A glutamine on an exposed strand sat at the centre of this site, with a short loop and a helix to one side and a sheet rich in threonines to the other. It belonged to the target, a membrane protein from Micromonosporaceae, possibly represented here by a single domain. The binder was a nanobody.

Target sequence: MILLTFAIVQAGLFYFAQSIALGAATQGVSAGRGYQADAAAGQRRASNFLNSVGVGLDDPQVTVIRTATEIRVTVTGHAVSVLPGLTWTVTKTAHGPIERPTTP

Starting nanobody: EVQLVESGGGVVQPGGSLRLSCAASGFTISYKLLYWYRQAAGIERELIAYIIPDGDAVYVDSVKGRFTISRDNSENTMYLQMNSLRAEDTGLYYCATSRWRRGRFEPVWGQGTLVTVSS

A model of the two together, with the target as the first chain:
């Protein structure tokens, strides 16, 4: 009974962390896909999202790669663990095309 | 407490191969994103590749197919295998990671290892 309770709680914490990571990744794509945006814009937006949530994803890392045609944002971190010494790693990646201008 | 130390740089001929090492201390490499950057003279450091905790690697186009990241969790060390080296690959190579502190990403850099590709 006790182990099942910890497992249910841990699964919930893991899915919460996944949602946060995906949210940060999509915010980073949204900000960084602009025609005159850069990878730093994506990084800042993802960081601001993680600060606004404030809990649920520990030690996040955000990596943005922006090419001429697309942006990729990868967010990693750890779910809160109810078992000391265990680490539950979360990784989510979001992609998006770079906005095309109507004029140069 | 978190430290990264690069090694394995040197002088090689074009078309040659070199393997860089990045030894980590103060954290377990299998739980974090780790990066390789390079810096040519007079240019800002550029990200060339990274590896995620699940072991997948992402490369920029200029090195894709020539460079391979791997890691050895038992040695807590990341490697960069560089094949088919070109003169434009010359530069300082850094391994890196980041930490989240006080709502900000703080970079952690190694000292860098010099790779020179010349005929």
């Amino acid at each position: 009974m006790i182990l099942l309770t910890f497992a249910i709680v841990q699964a919930g914490l893991f899915y919460f962390a996944q949602s946060i990571a995906l949210g940060a990744a999509t915010q980073g794509v949204s900000a960084g896909r602009g025609y005159q945006a850069d990878a730093a814009a994506g990084q800042r937006r993802a960081s601001n999202f993680l600060n606004s949530v404030g809990v649920g994803l520990d030690d996040p890392q955000v990596t943005v790669i922006r090419t001429a045609t697309e942006i990729r944002v990868t967010v990693t971190g750890h779910a809160v663990s109810v078992l000391p010494g265990l680490t539950w790693t979360v990784t989510k990646t979001a992609h998006g095309p770079i906005e095309r201008p109507t004029t140069p | 407490e978190v430290q990264l130390v690069e090694s394995g740089g040197g002088v090689v001929q074009p078309g040659g191969s070199l393997r860089l090492s990045c030894a980590a201390s103060g954290f377990t490499i299998s739980y974090k994103l780790l990066y390789w950057y390079r810096q040519a003279a007079g240019i800002e450091r550029e990200l060339i590749a990274y590896i995620i905790p699940d072991g997948d690697a992402v490369y920029v186009d200029s090195v894709k197919g020539r460079f391979t990241i791997s890691r050895d969790n038992s040695e807590n060390t990341m490697y960069l295998q560089m094949n088919s080296l070109r003169a434009e690959d010359t530069g300082l190579y850094y391994c890196a990671t980041s930490r989240w502190r006080r709502g900000r990403f703080e970079p952690v850099w190694g000292q860098g290892t010099l790779v020179t590709v010349s005929s």

All structures and changes in binding described here were predicted, and none was measured. Residues are numbered sequentially along each chain, without an antibody numbering scheme.

At the start, that glutamine, Gln61, formed hydrogen bonds with the binder's Leu33 in CDR1 (through the backbone) and with Thr97 and Ser98 in CDR3. CDR2 lay against the sheet, while CDR3 reached across to the loop and helix. Each step made one mutation in the reference, meaning the best design so far, and was judged against it.

Once P53H was made, the binder was predicted to hold the target far more loosely. Pro53 in CDR2 had rested against the target's Thr76 and Thr89, and with histidine there the complex could not be modelled reliably. Proline is compact and restrains its loop, so a larger, polar ring may have spoiled either the fit or the loop's shape. Pro53 stayed.

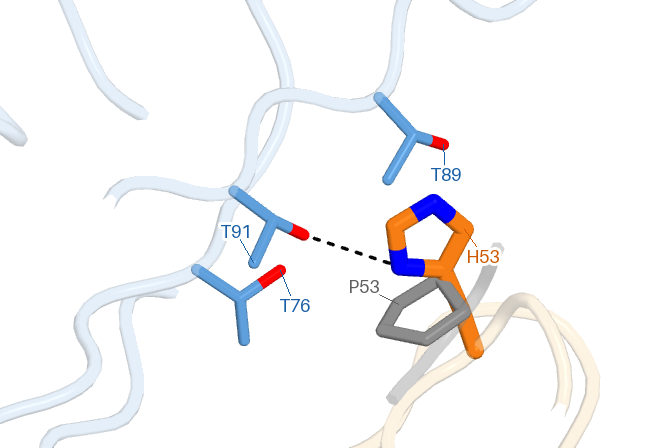
P53H is shown with the old side chain in gray, the new one in orange and the target's Thr76, Thr89 and Thr91 in blue. These views use one predicted model apiece and draw its polar contacts as dashes; some don't hold up in repeat predictions, and the text doesn't count them.

Predicted affinity after W100H improved, and this variant became the reference. Trp100 in CDR3 had spread across the target's Ser47, Leu50 and Asn51 in the helix and Asp59 and Pro60 in the loop. Histidine still touched both loop residues, and it added a hydrogen bond to Asn51 and a backbone hydrogen bond to Asp59. Nearby, the binder's Phe105 traded contact with the target's Gln61 and Val62 for Leu50, and the binder's Ser98 lost its bond to Gln61. A smaller ring able to donate and accept hydrogen bonds plausibly suited this polar corner better.

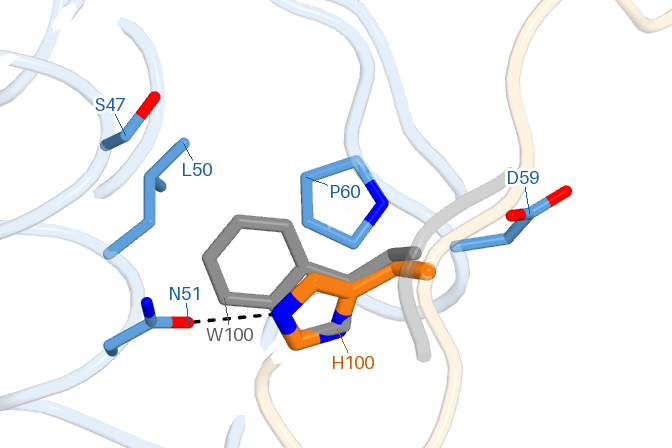
W100H is shown with the target's Ser47, Leu50, Asn51, Asp59 and Pro60.

Given F105N, the binder was expected to bind far worse, and the mutation was dropped. In the reference, Phe105 of CDR3 lay against the target's Ser47, Leu50 and Pro60, whereas the asparagine variant found no dependable placement. Leucine and proline offer nonpolar surfaces, which a short amide probably could not cover as a phenyl ring did.

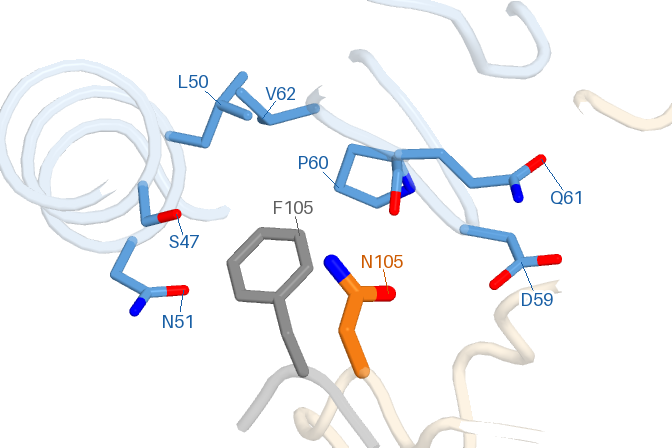
The F105N variant is laid onto the earlier design's pose, near the target's Ser47, Leu50 and Pro60.

A first look at K32Y suggested severe harm to predicted binding. Lys32 in CDR1 had made a salt bridge with the target's Asp59 and leaned on Gln61. With tyrosine, the binder's position became uncertain. A neutral ring cannot form that salt bridge, and its bulk may also have fitted badly where a slender chain had been. The reference kept its lysine.

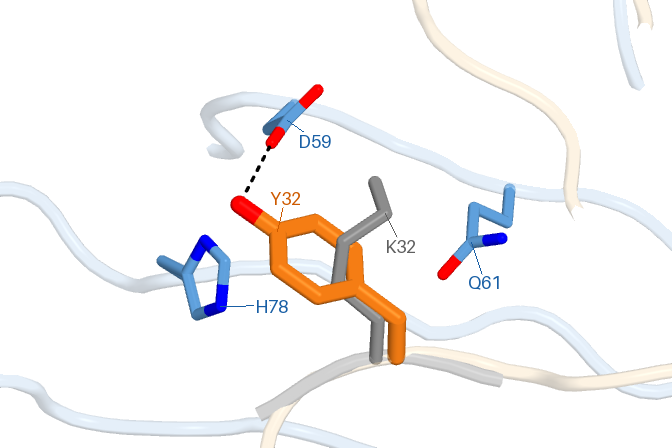
K32Y appears beside the target's Asp59, Gln61 and His78.

Introducing Y50L gave much looser modelled binding, so it was set aside. Tyr50 in CDR2 had done two jobs, packing against the target's Thr63, Ile65 and Thr74 and hydrogen bonding to Thr74. The leucine variant yielded no trustworthy complex. Threonine carries both a methyl and a hydroxyl group, which may explain why a broad ring with its own hydroxyl suited these strands better than a purely nonpolar side chain.

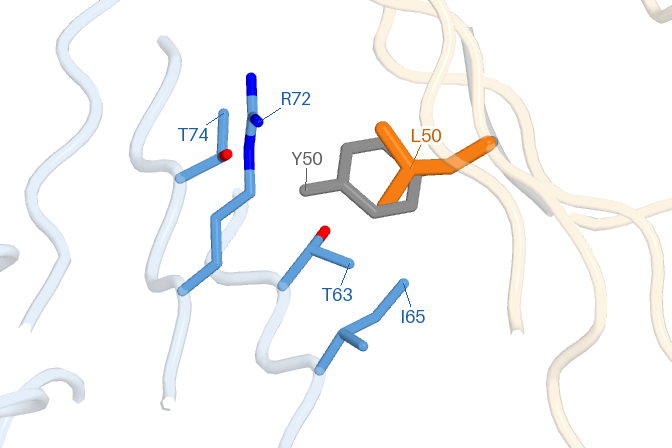
The Y50L variant is laid onto the earlier design's pose, with the target's Thr63, Ile65, Arg72 and Thr74.

With K32R in place, the binder was predicted to bind far more weakly, and Lys32 was retained. Arginine preserved both the salt bridge to the target's Asp59 and the contact with Gln61, and the binder's Phe105 even gained a contact with the target's Val62. These contacts did not explain the loss. Taken with K32Y, the result suggested that the position needed lysine's particular shape, since a positive charge alone was not enough.

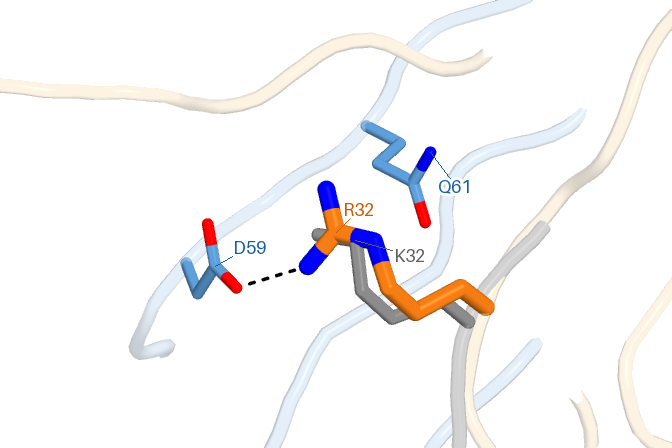
K32R is drawn with the target's Asp59 and Gln61.

Computed affinity after F105M fell sharply, leaving the reference unchanged. Where the binder's phenyl ring had covered the target's Ser47, Leu50 and Pro60, methionine gave no arrangement that could be trusted. Methionine is nonpolar too, so the ring's flatness and rigidity probably mattered as well.

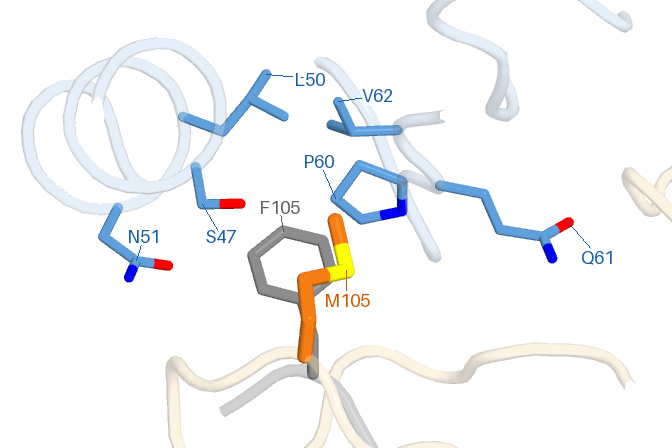
F105M is shown among target residues including Ser47, Leu50 and Pro60.

A binder carrying Y50S was predicted to bind far worse, and Tyr50 stayed. Its packing on the target's Thr63, Ile65 and Thr74 and its hydrogen bond to Thr74 gave way to an unresolved binding mode. Serine has a hydroxyl but little reach or surface. Together with the leucine result, this suggested that neither a hydroxyl nor nonpolar bulk could stand in for the whole tyrosine.

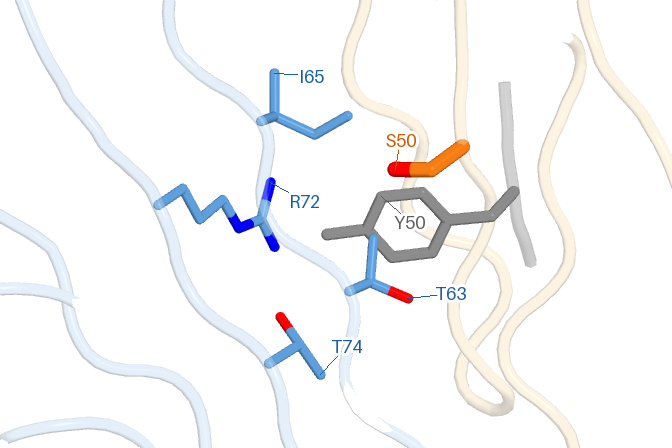
Y50S appears with the target's Thr63, Ile65, Arg72 and Thr74.

A check of V58A pointed to a large loss in predicted binding, and it was not carried forward. Val58 in CDR2 had packed against the target's Arg72, and the alanine variant could not be placed with confidence. Arginine has a hydrocarbon stem beneath its charged tip, and alanine may have been too short to rest against it.

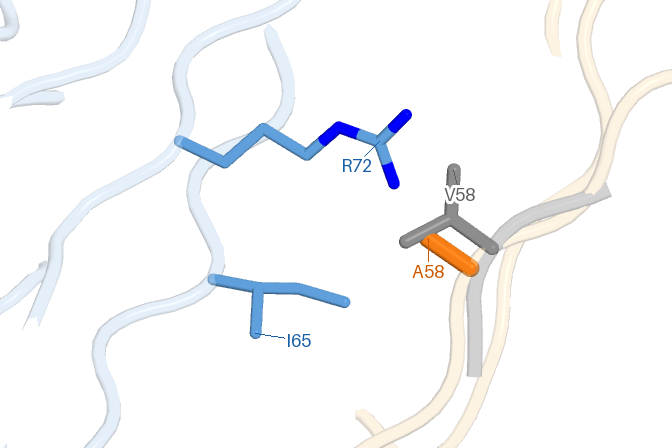
V58A is shown next to the target's Ile65 and Arg72.

When I52H was introduced, modelled binding became much looser. Ile52 in CDR2 had sat against the target's Thr91, but no convincing complex emerged with histidine. A branched nonpolar side chain presumably fitted there better than a polar ring, and the reference kept it. Histidine's earlier success at binder position 100 did not transfer to this different surface.

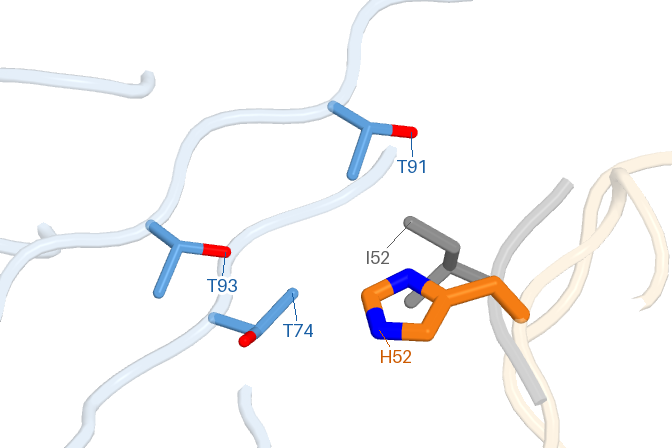
I52H is drawn with the target's Thr74, Thr91 and Thr93.

Once G103K was made, the binder was predicted to hold the target more tightly, and this variant, which also carried His100, became the reference. Gly103 in CDR3 had formed a backbone hydrogen bond with the target's Asn51. Lysine kept that bond without adding a contact, while the binder's framework residue Leu47 lost touch with the target's Ile65. The contacts therefore left the gain unexplained, although replacing a flexible glycine may have steadied the loop.

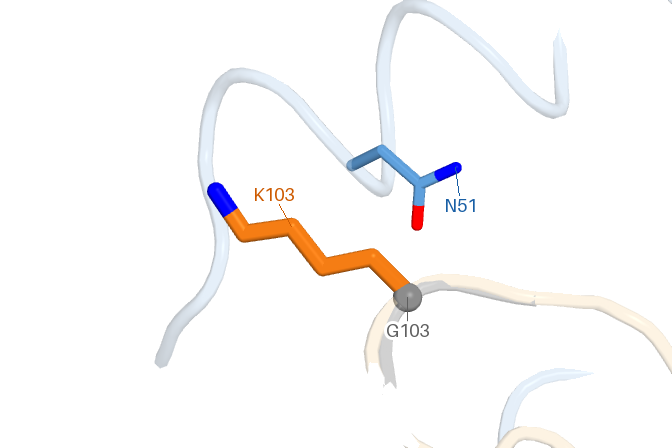
G103K is shown beside the target's Asn51.

Predicted affinity after H100W was reduced, so His100 remained. The restored tryptophan lay against the target's Leu50, Asn51 and Pro60 but lacked histidine's hydrogen bonds to Asn51 and Asp59. The binder's Lys32 and Ser98 gained contacts with the target's Gln61, as did its Lys103 with Asn51, while its Phe105 lost Leu50. Those gains apparently did not make up for what histidine had provided.

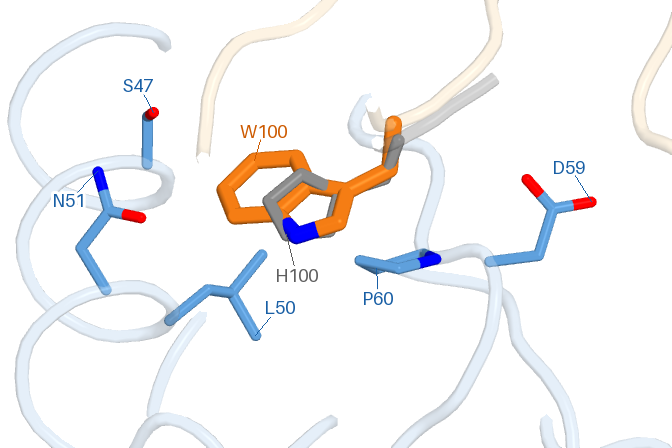
H100W appears with the target's Ser47, Leu50, Asn51, Asp59 and Pro60.

Given F105N, now alongside Lys103, the binder was expected to bind far worse. Asparagine exchanged the ring's packing on the target's Ser47, Leu50 and Pro60 for a hydrogen bond to the backbone of Asp59, and the whole binder shifted. CDR1 picked up contacts with the target's Gln61, Thr74 and Thr89, but its Lys32 lost the salt bridge and its Tyr31 left the target's His78 and Thr87. Phe105, which was kept, thus seemed to help position the entire nanobody.

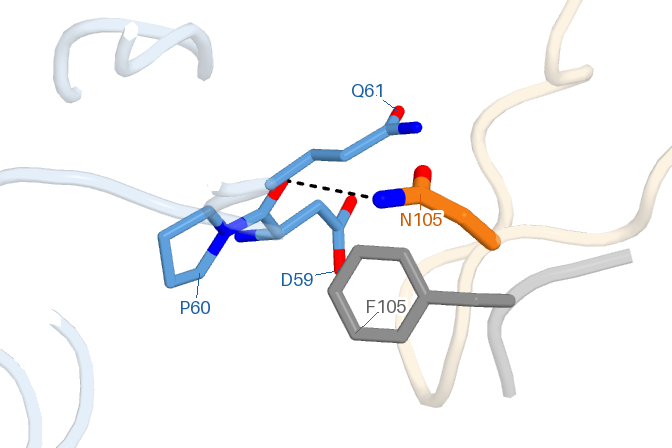
F105N is shown with the old binder laid onto the new pose, beside the target's Asp59, Pro60 and Gln61.

A look at F105I indicated a steep drop in predicted binding, and the reference stood. With isoleucine replacing the ring that had met the target's Ser47, Leu50 and Pro60, the binder had no well-defined placement. Polar, flexible nonpolar and branched nonpolar replacements had all fared badly, strengthening the inference that this patch favored an aromatic face.

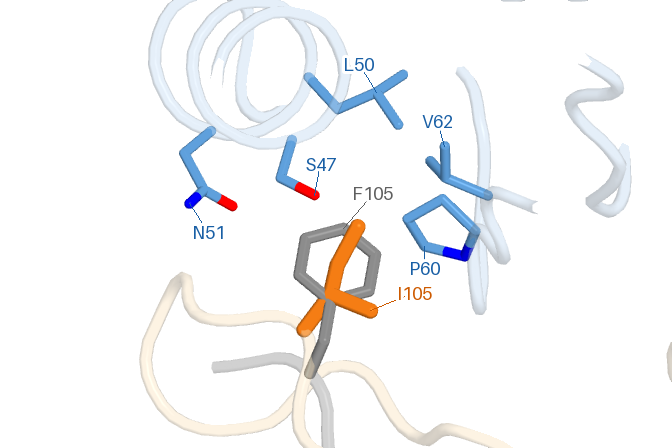
F105I is drawn among target residues including Ser47, Leu50 and Pro60.

Introducing D54E gave tighter modelled binding, and Glu54 joined His100 and Lys103 in the reference. Asp54 in CDR2 had made no consistent contact with the target, whereas glutamate formed a hydrogen bond with the target's Thr91. The binder's Lys103 also settled against the target's Asn51. Because the charge was unchanged, the likeliest explanation was the reach supplied by one extra methylene group.

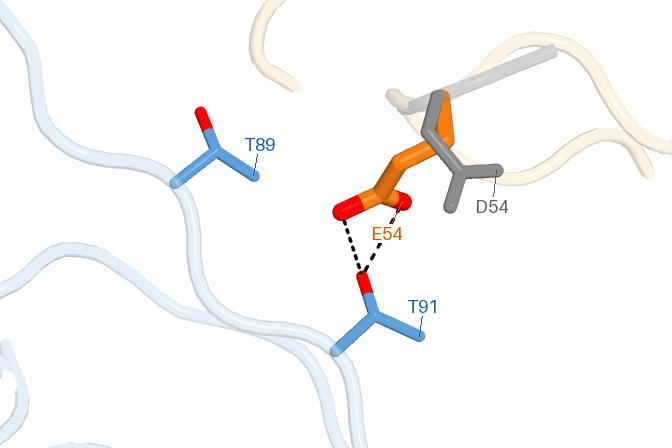
D54E is shown with the target's Thr89 and Thr91.

With Y35L in place, the binder was predicted to bind about as before, and the reference kept tyrosine. Tyr35 in CDR1 had both packed against and hydrogen bonded to the target's Thr63, and leucine preserved only the packing. The binder's Tyr31 and Leu33 gained packing on the target's His78 and Thr63, respectively, while its Lys103 lost packing on Asn51. The hydrogen bond was presumably either dispensable or offset by these adjustments.

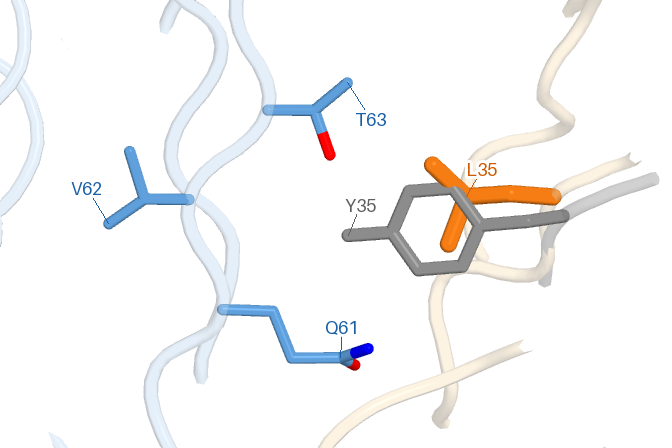
Y35L appears beside the target's Gln61, Val62 and Thr63.

Computed affinity after H100W, this time with Glu54 present, was lower, and histidine stayed. Tryptophan covered the target's Leu50, Asn51, Asp59 and Pro60 and retained the backbone hydrogen bond to Asp59, while the binder's Lys32, Ser98 and Phe105 gained contacts with the target's Gln61. The hydrogen bond from position 100 to Asn51 was still missing. Its absence from every tryptophan version made it a plausible source of histidine's advantage.

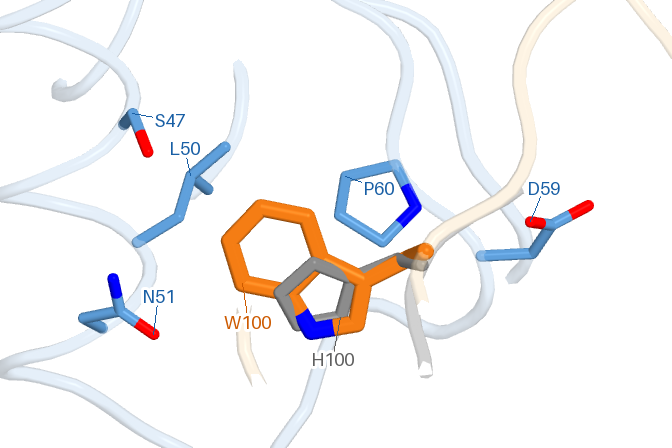
H100W is drawn against the target's Ser47, Leu50, Asn51, Asp59 and Pro60.

Given Y31F, the binder was expected to bind much the same, so the reference did not change. Like Tyr31 in CDR1, phenylalanine made a backbone hydrogen bond with the target's His78 and rested on Thr87, and it also touched Thr89. The tyrosine hydroxyl appeared to contribute little here.

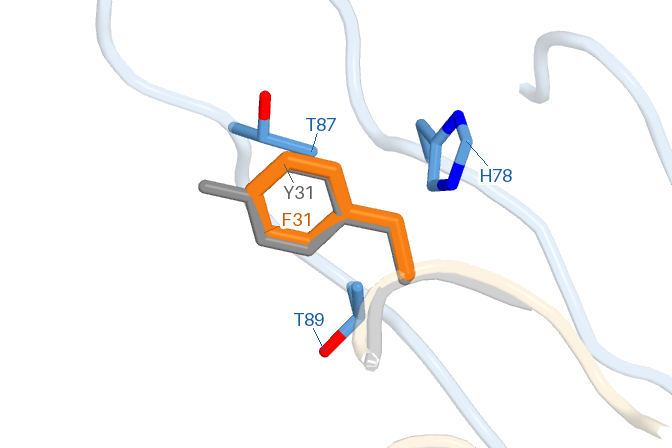
Y31F is shown with the target's His78, Thr87 and Thr89.

The best design overall combined D54E, W100H and G103K. It was predicted to bind far better than the starting nanobody, and its interface was modelled with confidence.

Final nanobody: EVQLVESGGGVVQPGGSLRLSCAASGFTISYKLLYWYRQAAGIERELIAYIIPEGDAVYVDSVKGRFTISRDNSENTMYLQMNSLRAEDTGLYYCATSRHRRKRFEPVWGQGTLVTVSS

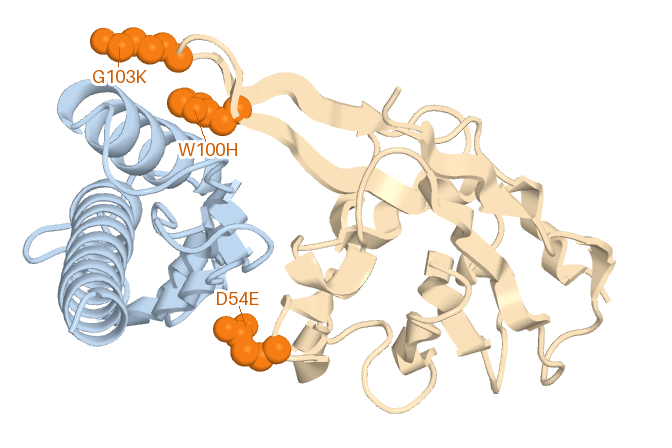
The whole final complex is shown with the target in pale blue, the binder in pale orange and the side chains changed by D54E, W100H and G103K as orange spheres.

At the target's helix and adjoining loop, the predictions favored a binder that paired hydrogen bonding with aromatic packing: His100 to bond with the target's Asn51 and Asp59, and Phe105 to cover its Ser47, Leu50 and Pro60. They preferred lysine to glycine at binder position 103, and lysine specifically at position 32, opposite Asp59. The binder's Leu33 and Thr97 held the central Gln61, though neither was varied.

On the sheet, the predictions favored tyrosine at binder position 50 for both packing and a hydrogen bond, close nonpolar fits from Ile52, Pro53 and Val58, and a glutamate at 54 long enough to reach the target's Thr91. Binder positions 31 and 35 tolerated phenylalanine and leucine, respectively. The changes they argued against were removing the ring at 50 or 105, putting histidine at 52 or 53, shortening Val58, exchanging Lys32 for tyrosine or even arginine, and choosing tryptophan over histidine at 100.